Antibody Fv substitutions at the surface of a WYL domain-containing protein

An arginine in a loop was the most distinctive residue of the site on the target, a WYL domain-containing protein from the Parcubacteria group. It lay between a glycine and an aspartate, and the site also took in a hydrophobic patch and the N-terminal segment of the chain.

Target sequence: MPKTEHKIIEVLVAFMRNKVMPLSFSLNNKKYAVNKVNMTYATRIGRDKWYYFAVSSGDDNYKLGFDTENSLWFLEESYFNI

Starting antibody Fv: VH: EVQLQESGPSLVKPSQTLSLTCSVTGDLVAEEHWSWIRKFPGNKLEYMGYIEDDGKTYYHPSLKSRISITRDTSKNQYYLQLNSVTTEDTATYYCARYKLDYWGQGTSVTVSS VL: DIVLTQSPATLSVTPGDSVSLSCRASQSIDLYLHWYQQKSHESPRLLIKYAKLSQSGIPSRFSGSGSGTDFTLSINSVETEDFGMYFCQQTYRLPYTFGGGTKLEIK

Modelled complex:
Amino acid sequence: MPKTEHKIIEVLVAFMRNKVMPLSFSLNNKKYAVNKVNMTYATRIGRDKWYYFAVSSGDDNYKLGFDTENSLWFLEESYFNI
Amino acid sequence: EVQLQESGPSLVKPSQTLSLTCSVTGDLVAEEHWSWIRKFPGNKLEYMGYIEDDGKTYYHPSLKSRISITRDTSKNQYYLQLNSVTTEDTATYYCARYKLDYWGQGTSVTVSS
Amino acid sequence: DIVLTQSPATLSVTPGDSVSLSCRASQSIDLYLHWYQQKSHESPRLLIKYAKLSQSGIPSRFSGSGSGTDFTLSINSVETEDFGMYFCQQTYRLPYTFGGGTKLEIK
Repeated sequence: MPKTEHKIIEVLVAFMRNKVMPLSFSLNNKKYAVNKVNMTYATRIGRDKWYYFAVSSGDDNYKLGFDTENSLWFLEESYFNI
Repeated sequence: EVQLQESGPSLVKPSQTLSLTCSVTGDLVAEEHWSWIRKFPGNKLEYMGYIEDDGKTYYHPSLKSRISITRDTSKNQYYLQLNSVTTEDTATYYCARYKLDYWGQGTSVTVSS
Repeated sequence: DIVLTQSPATLSVTPGDSVSLSCRASQSIDLYLHWYQQKSHESPRLLIKYAKLSQSGIPSRFSGSGSGTDFTLSINSVETEDFGMYFCQQTYRLPYTFGGGTKLEIK
């Protein structure tokens, strides 16, 4: 069901007073608008703090990761179903 | 500054167990992931495995039956054991932080009769 | 296992020359490629992470490029302290693997 992507991507991000919000991401020269952020959580990998965003784009869902140490965004998984 | 230092024997006989210690200063073994890497004669590097901040391990499949990586967070050290060594295990052994941004100086280990 | 092939095996240059070192992966590794320098009698030193990001404290003459299967480490105006071995490493998939290295030596 989920497809593991494991790709480094570009994300347009809004920084708000109490929240970081991905607005769109690019994969393979295609732009995906983020319709909704369904869940956000943080974890640590060693000392590095990571944020994960479960997002909807069109009819599909995606898991985005943000590595705060390197300022890199990752597309972790794609979920192609409603 | 993070510093790592390998210690252990420089000569091990075939069929014995190779045991190495990595002493860490400037960081906490309990709060990071730590790796072992070795460099064979001829400049061939092999990523041997790692231990996570929660104590879980990963081992290279070719070593899985013989390798053990452990830690002692009270001593701020982590360890490599490699069982049943052969001359093909002759290498320089490095400990390194998981991101490979800090390495120990390396310790040369020869497996010979 | 993902095989990384580095070329050339040896590169002989005069200080001041600009050079490019190649690393090619047997399958796509996206941007999960890292570059290390190892001088004689020293430990490896991380130079570039994720194909293009410089590690803190690395001179600006070192830069990385590429994605997928073809990657390049570029050194603008080689300095005498740059001679030694250069290795690429992938962290796309376990087991993590290294390339065979390129020796950069004085002409």

All structures and effects on binding described here were computed with a predictive model, and none was measured. Residues are numbered sequentially along each chain, not by an antibody convention. Each mutant was made from, and compared with, the best design up to that point, called the working design.

In the starting model, heavy-chain D27 and E31 formed salt bridges with target R47, heavy-chain E32 and H33 lay along target I45 to R47, and heavy-chain K99 paired with target D48. Light-chain L31, Y32, Y50 and L53 covered the hydrophobic patch of target I8, L72 and F74. Around it, light-chain D30, K49 and Y92 made hydrogen bonds to target I8, N70 and H6, respectively.

Heavy-chain D27E/L28I with light-chain Y92S was predicted to bind far worse than the starting design. Heavy-chain D27 had been paired with target R47, which heavy-chain L28 only grazed, and light-chain Y92 had rested against target H6. Glutamate kept the charge on a longer side chain, while serine removed an aromatic ring. The mutant could not be placed reliably on the target, so its contacts were unknown and no single substitution could be blamed.

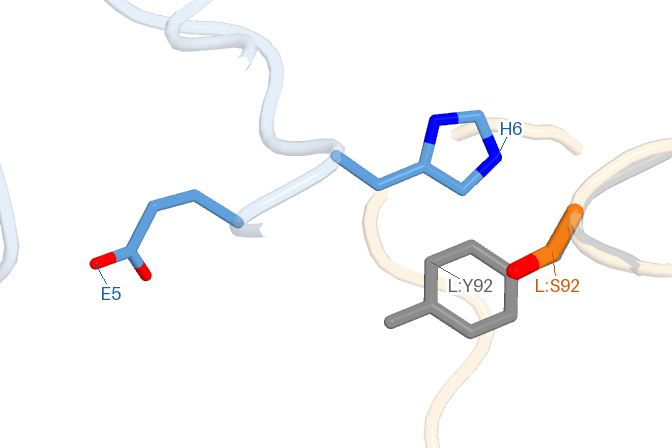
Light-chain Y92S near target E5 and H6, overlaid on the earlier design's pose, with the old side chain in gray, the new one in orange and target residues in blue. Each close-up shows one of several predicted models, with close polar atoms joined by dashes; some don't hold up in repeat predictions, and the text doesn't count them.

Heavy-chain H33F came out ahead in the prediction and became the working design. The histidine, in CDR-H1, had contacted target I45 and formed a hydrogen bond to the backbone of target G46. Phenylalanine gave up that bond and lay against both residues. An isoleucine beside a glycine offers a surface with no polar side chains, which probably suited a hydrophobic ring better than a polar one.

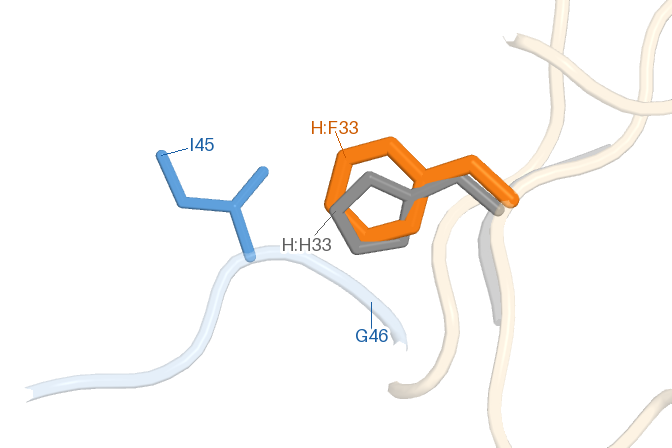
Heavy-chain H33F beside target I45 and G46.

With light-chain Y32D, predicted affinity fell sharply. This CDR-L1 tyrosine had been hydrogen-bonded to target H6 and had packed against target H6, I8 and F74. No dependable complex emerged with aspartate in its place. A short, charged side chain presumably could not cover that surface, and would be costly to strip of water beside nonpolar residues.

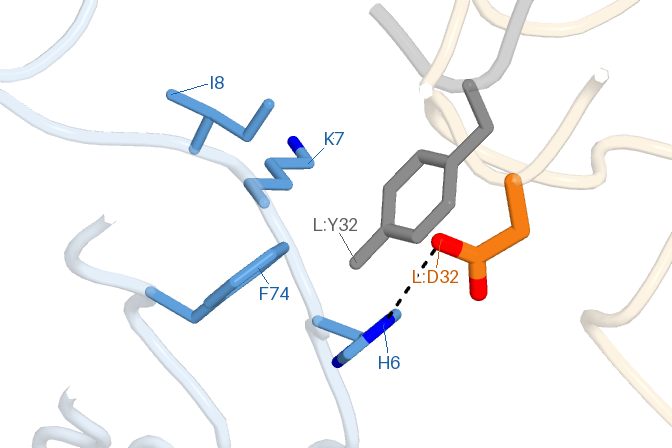
Light-chain Y32D with target H6, K7, I8 and F74.

Light-chain T91H, in CDR-L3, was predicted to impair binding severely. Both threonine and histidine made only marginal contact with target H6, so the contacts did not explain the loss. The larger ring may have disturbed the antibody's own loop packing.

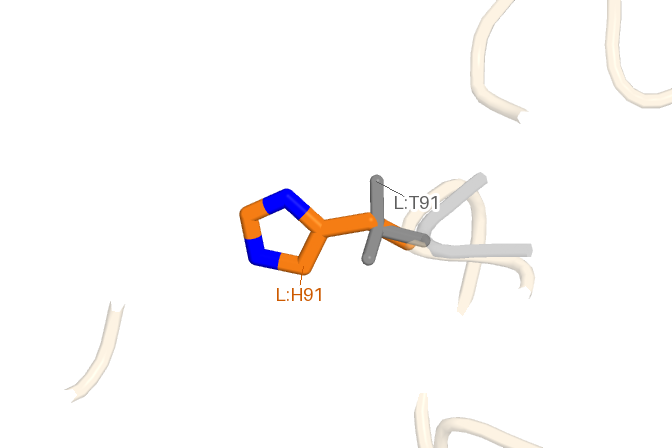
Light-chain T91H, with no target residue near enough to be drawn.

Computed binding went down steeply for heavy-chain E31D/E32D with light-chain Y32E. In the working design, heavy-chain E31 formed a salt bridge with target R47, whereas heavy-chain E32 merely skirted that loop. The mutant's position on the target was uncertain. Shortening heavy-chain E31 might have weakened its ion pair, but the acid at light-chain position 32 was a plausible cause by itself, given the result for aspartate there.

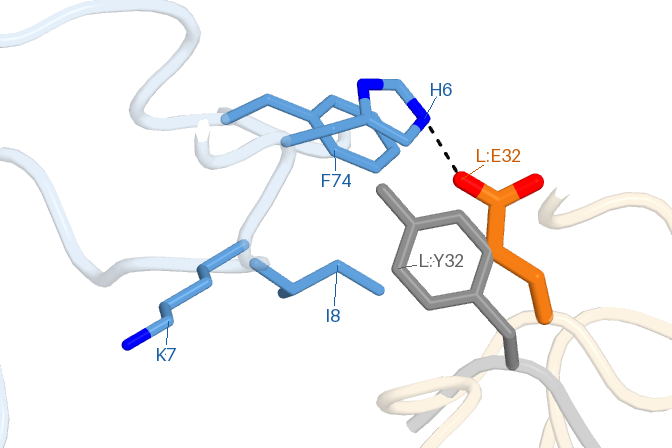
Light-chain Y32E with target H6, K7, I8 and F74.

Heavy-chain E31D/E32G/D53E came out far behind in the prediction. Of the replaced residues, only E31 had engaged the target firmly, through target R47; heavy-chain D53 in CDR-H2 had just reached target G46. The model settled on no clear binding mode. A shorter reach toward the arginine, or a CDR-H1 loosened by glycine, could have contributed, but these effects were not separated.

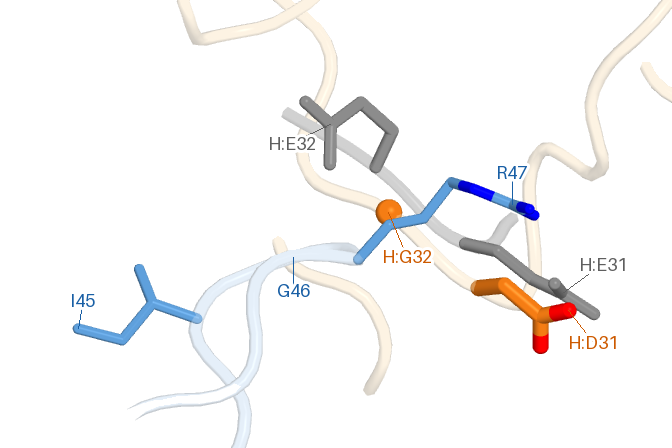
Heavy-chain E31D and E32G beside target I45, G46 and R47.

Predicted affinity rose with heavy-chain L28S/E32D and light-chain S54R, and all three substitutions were carried forward. Heavy-chain D32 sat against target G46 and R47, where the longer glutamate had made only glancing contact. Heavy-chain position 28 stayed at the fringe of target R47, and light-chain position 54 had no consistent contact before or after.

The contacts with the target's N-terminal segment also changed. Heavy-chain F33, Y50 and Y98 now gathered around target P2, while light-chain Y32 and Y92 lost their hydrogen bonds to target H6, and the latter its packing there too. Proline stacks well against aromatic rings, so this exchange may have underlain the gain, although no one substitution could be credited.

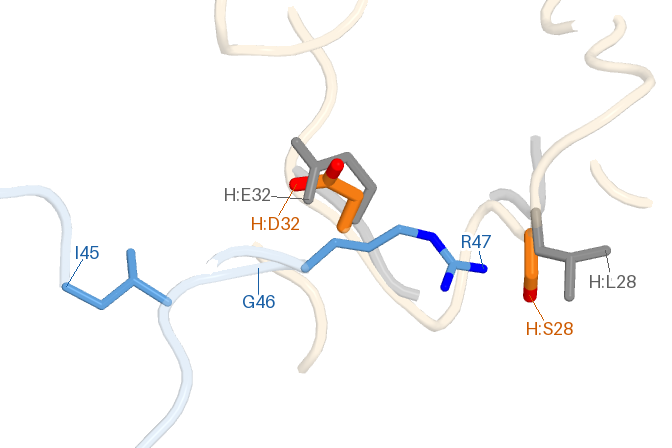
Heavy-chain E32D and L28S with target I45, G46 and R47.

Light-chain Y96F was predicted to improve binding and joined the working design. Either ring at this CDR-L3 position contacted target T4. With the hydroxyl gone, heavy-chain F33 also reached target M1, and light-chain Y32 extended its packing to target K3 and T4. Removing the polar group apparently let the N-terminal segment settle more closely across the two antibody chains.

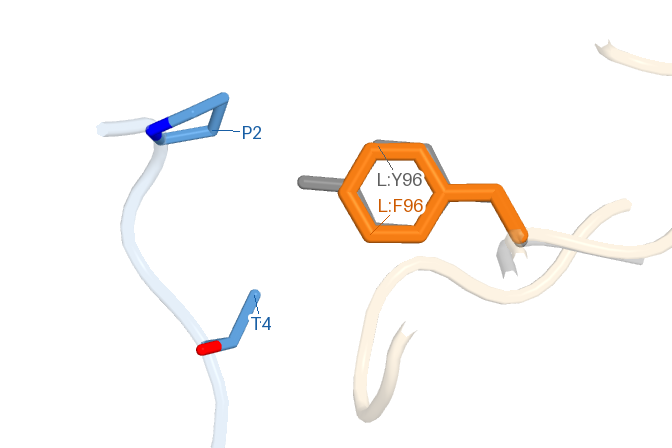
Light-chain Y96F near target P2 and T4.

The light-chain mutant K49R/Y50W/Y92A was predicted to bind much worse. Light-chain K49, a framework residue, had been hydrogen-bonded to target N70, and light-chain Y50 in CDR-L2 had lain against target I8, N70 and L72. Light-chain Y92 by now contacted target E5, with a hydrogen bond between their backbones. The mutant yielded no trustworthy arrangement. Two enlarged neighbours may have crowded the patch, or the loss of the ring beside target E5 may have mattered.

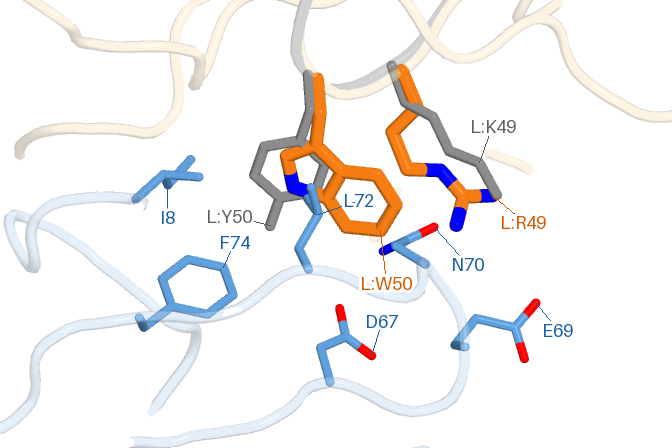
Light-chain Y50W and K49R overlaid on the earlier design's pose, with target I8, D67, E69, N70, L72 and F74.

Light-chain Y50M alone made computed binding go down by a wide margin. The tyrosine had spanned target I8, N70 and L72, and with methionine the complex could no longer be modelled with confidence. Because methionine is nonpolar but flexible, the result suggested that hydrophobicity alone was not enough here.

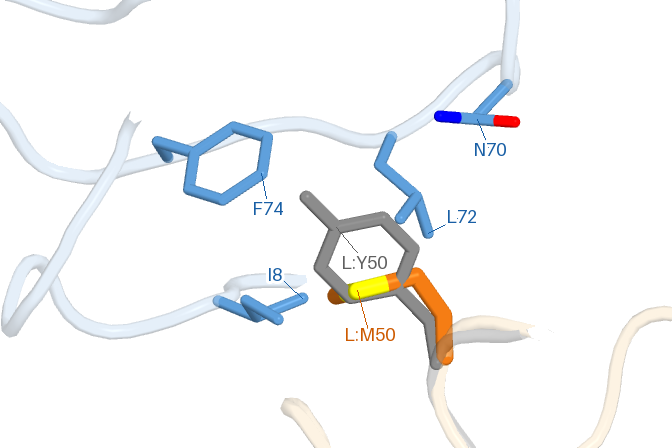
Light-chain Y50M superimposed on the earlier design's pose, beside target I8, N70, L72 and F74.

For light-chain Y50V, predicted affinity fell steeply. The binding geometry was again unresolved, and a short, branched valine was unlikely to reach across the surface that tyrosine had covered. Together with methionine, and less directly tryptophan, it pointed to a need for the size and flat shape of tyrosine, and possibly its hydroxyl.

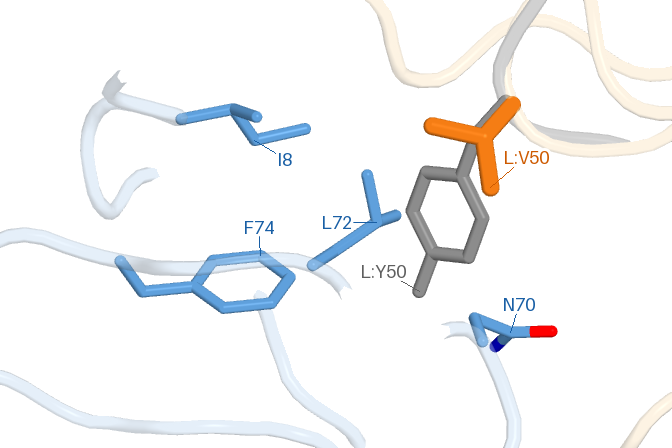
Light-chain Y50V superimposed on the earlier design's pose, beside target I8, N70, L72 and F74.

Heavy-chain Y50R came out behind the working design in the prediction. This CDR-H2 tyrosine had been one of the rings around target P2. Arginine found no lasting contact with the target, and the hydrogen bond from heavy-chain E52 to the backbone of target M1 disappeared. A flexible, charged side chain was probably a poor substitute for an aromatic face against proline.

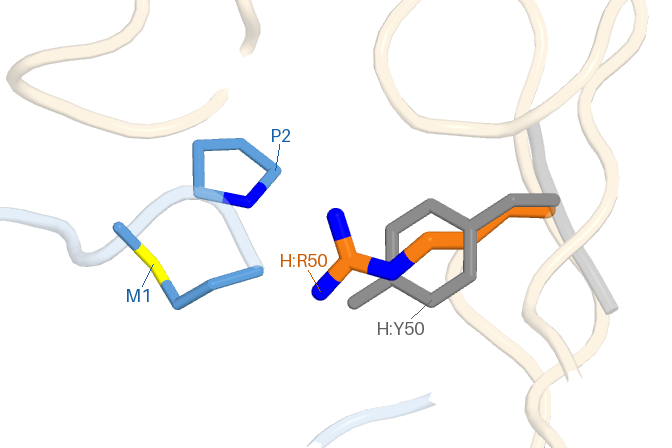
Heavy-chain Y50R near target M1 and P2.

Heavy-chain S28T left computed binding essentially unchanged, and serine was retained. Both residues only brushed target R47, so the added methyl group seemed to have little to gain or disturb at this edge of the interface.

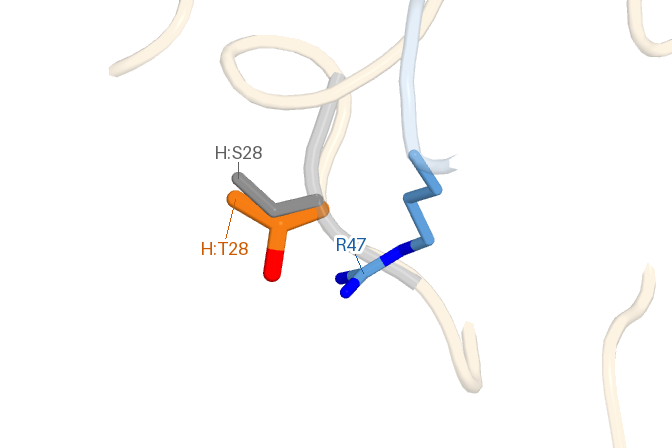
Heavy-chain S28T beside target R47.

Heavy-chain K99A with light-chain Y92F/R93K was predicted to impair binding greatly. Heavy-chain K99 in CDR-H3 had formed a salt bridge with target D48, and light-chain R93 another with target E5, next to light-chain Y92. The new contacts could not be determined. Alanine necessarily removed the charge facing target D48, making it a likelier cause than the two conservative light-chain substitutions, but it was not tested alone.

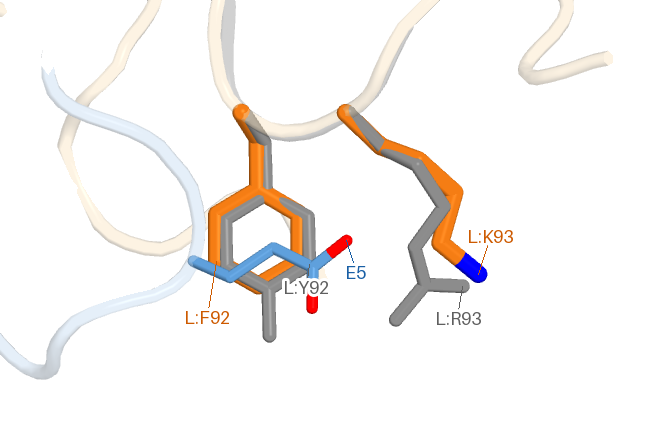
Light-chain Y92F and R93K overlaid on the earlier design's pose, with target E5.

Heavy-chain Y50A with light-chain Y32F/Y92H fell far behind in the prediction. Alanine lost the contact with target P2. Light-chain F32 still covered target H6, I8 and F74, but it lacked the tyrosine's hydrogen bond to the target H6 backbone and touched target E5 and K7 instead of K3 and T4. Light-chain H92 formed a hydrogen bond to the backbone of target E5 without packing against that residue.

Elsewhere, the salt bridge between light-chain R93 and target E5 was lost, as was packing by heavy-chain E31 on target R47 and by light-chain D30 on target I8. Heavy-chain R97 came close to the like-charged target R47. New contacts from heavy-chain E52 and Y58 to target M1 evidently did not make up for these changes, which could not be assigned to one substitution.

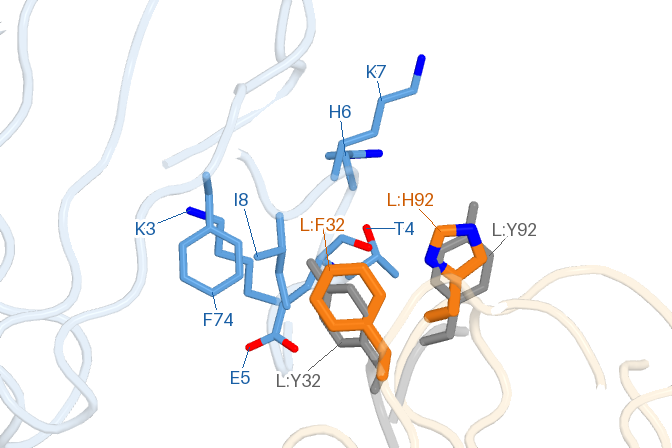
Light-chain Y32F and Y92H with target K3 through I8 and F74.

With light-chain L31F, computed binding went down sharply. Phenylalanine contacted target I8 as leucine had, and the main differences lay farther away. Light-chain Y32 and Y92 regained their earlier hydrogen bonds to target H6, while heavy-chain F33 lost target M1 and P2, and heavy-chain Y50 lost target P2. The bulkier CDR-L1 residue may have shifted the N-terminal segment toward its former arrangement, which suggested that enclosing its tip was worth more than those bonds.

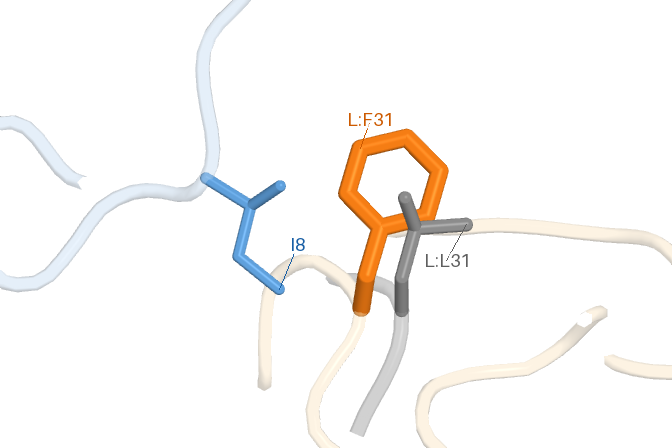
Light-chain L31F beside target I8.

Heavy-chain F33H with light-chain L94F/F96Y was predicted to bind far worse. Heavy-chain H33 recovered its hydrogen bond to the target G46 backbone but did not pack against target M1, P2 or I45. Light-chain Y96 no longer held target T4, and light-chain F94 lacked even the leucine's faint contact with target M1. Heavy-chain Y98 also came away from target P2. Two of the substitutions reversed earlier gains, which fitted the outcome, although a contribution from light-chain L94F could not be excluded.

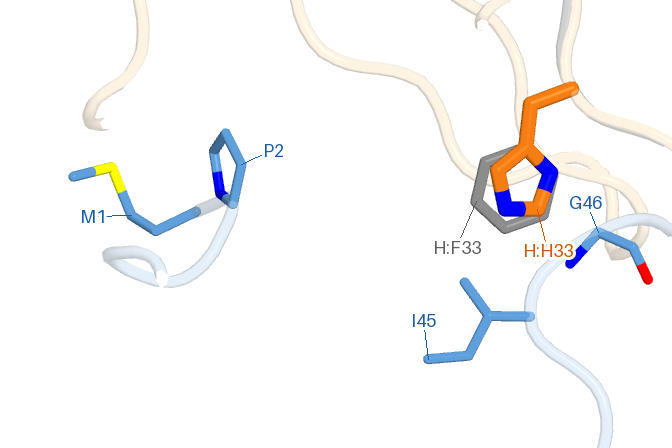
Heavy-chain F33H with target M1, P2, I45 and G46.

Predicted affinity fell markedly for heavy-chain D27N/Y98R with light-chain D30G. Heavy-chain D27 had supplied the salt bridge to target R47, heavy-chain Y98 had contacted target P2 while hydrogen-bonding to target D48, and light-chain D30 had bonded to the backbone of target I8. No credible placement was obtained for this mutant. Neutralizing the arginine's partner, replacing a ring beside the proline and removing a CDR-L1 side chain were each a possible cause of the large loss.

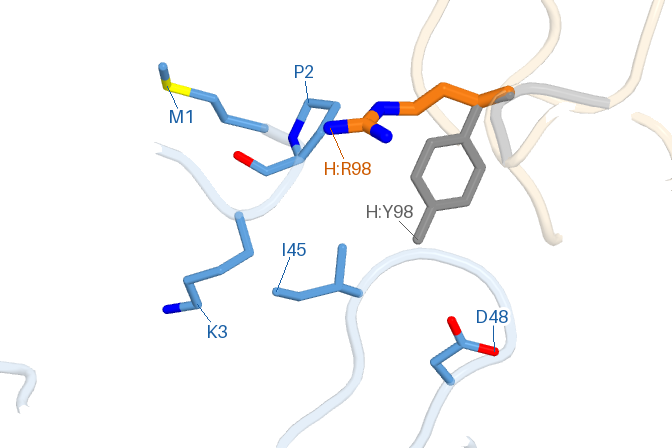
Heavy-chain Y98R overlaid on the earlier design's pose, with target M1, P2, K3, I45 and D48.

The best design overall carried heavy-chain L28S/E32D/H33F and light-chain S54R/Y96F. It was predicted to bind far better than the starting Fv, and its interface was modelled with confidence.

Final design: VH: EVQLQESGPSLVKPSQTLSLTCSVTGDSVAEDFWSWIRKFPGNKLEYMGYIEDDGKTYYHPSLKSRISITRDTSKNQYYLQLNSVTTEDTATYYCARYKLDYWGQGTSVTVSS VL: DIVLTQSPATLSVTPGDSVSLSCRASQSIDLYLHWYQQKSHESPRLLIKYAKLRQSGIPSRFSGSGSGTDFTLSINSVETEDFGMYFCQQTYRLPFTFGGGTKLEIK

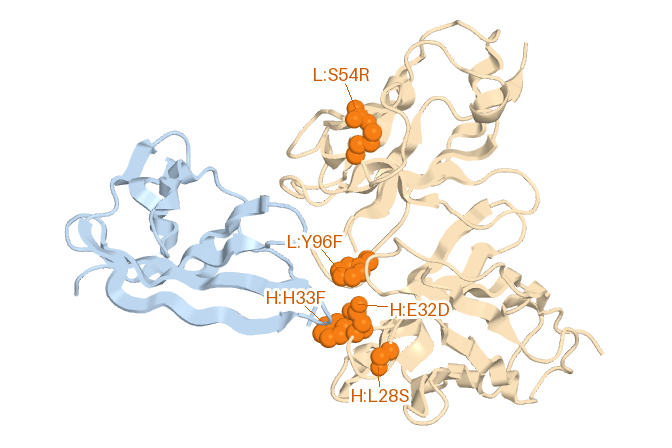
The whole final complex, with the target in pale blue, the Fv in pale orange and the side chains that differ from the start as orange spheres.

Taken together, the predictions favored a binder that held the target's N-terminal segment with aromatic side chains: heavy-chain F33, Y50 and Y98 around target P2, and light-chain F96 against target T4. Single substitutions supported phenylalanine over histidine at heavy-chain position 33, phenylalanine over tyrosine at light-chain position 96, and tyrosine over arginine at heavy-chain position 50. Over target I8, L72 and F74, they favored tyrosines at light-chain positions 32 and 50 and leucine at light-chain position 31.

The favored interface also matched the surrounding charges, with acidic heavy-chain D27, E31 and D32 near target R47, heavy-chain K99 at target D48 and light-chain R93 at target E5, while light-chain K49 and Y92 bonded to target N70 and E5. Support for these residues was less direct, because they were changed only in combination. Heavy-chain position 28 accepted serine or threonine. The predictions argued against acids at light-chain position 32, methionine or valine at light-chain position 50, bulky rings at light-chain positions 31 and 91, and changes that gained a hydrogen bond at the expense of aromatic packing around target M1 and P2.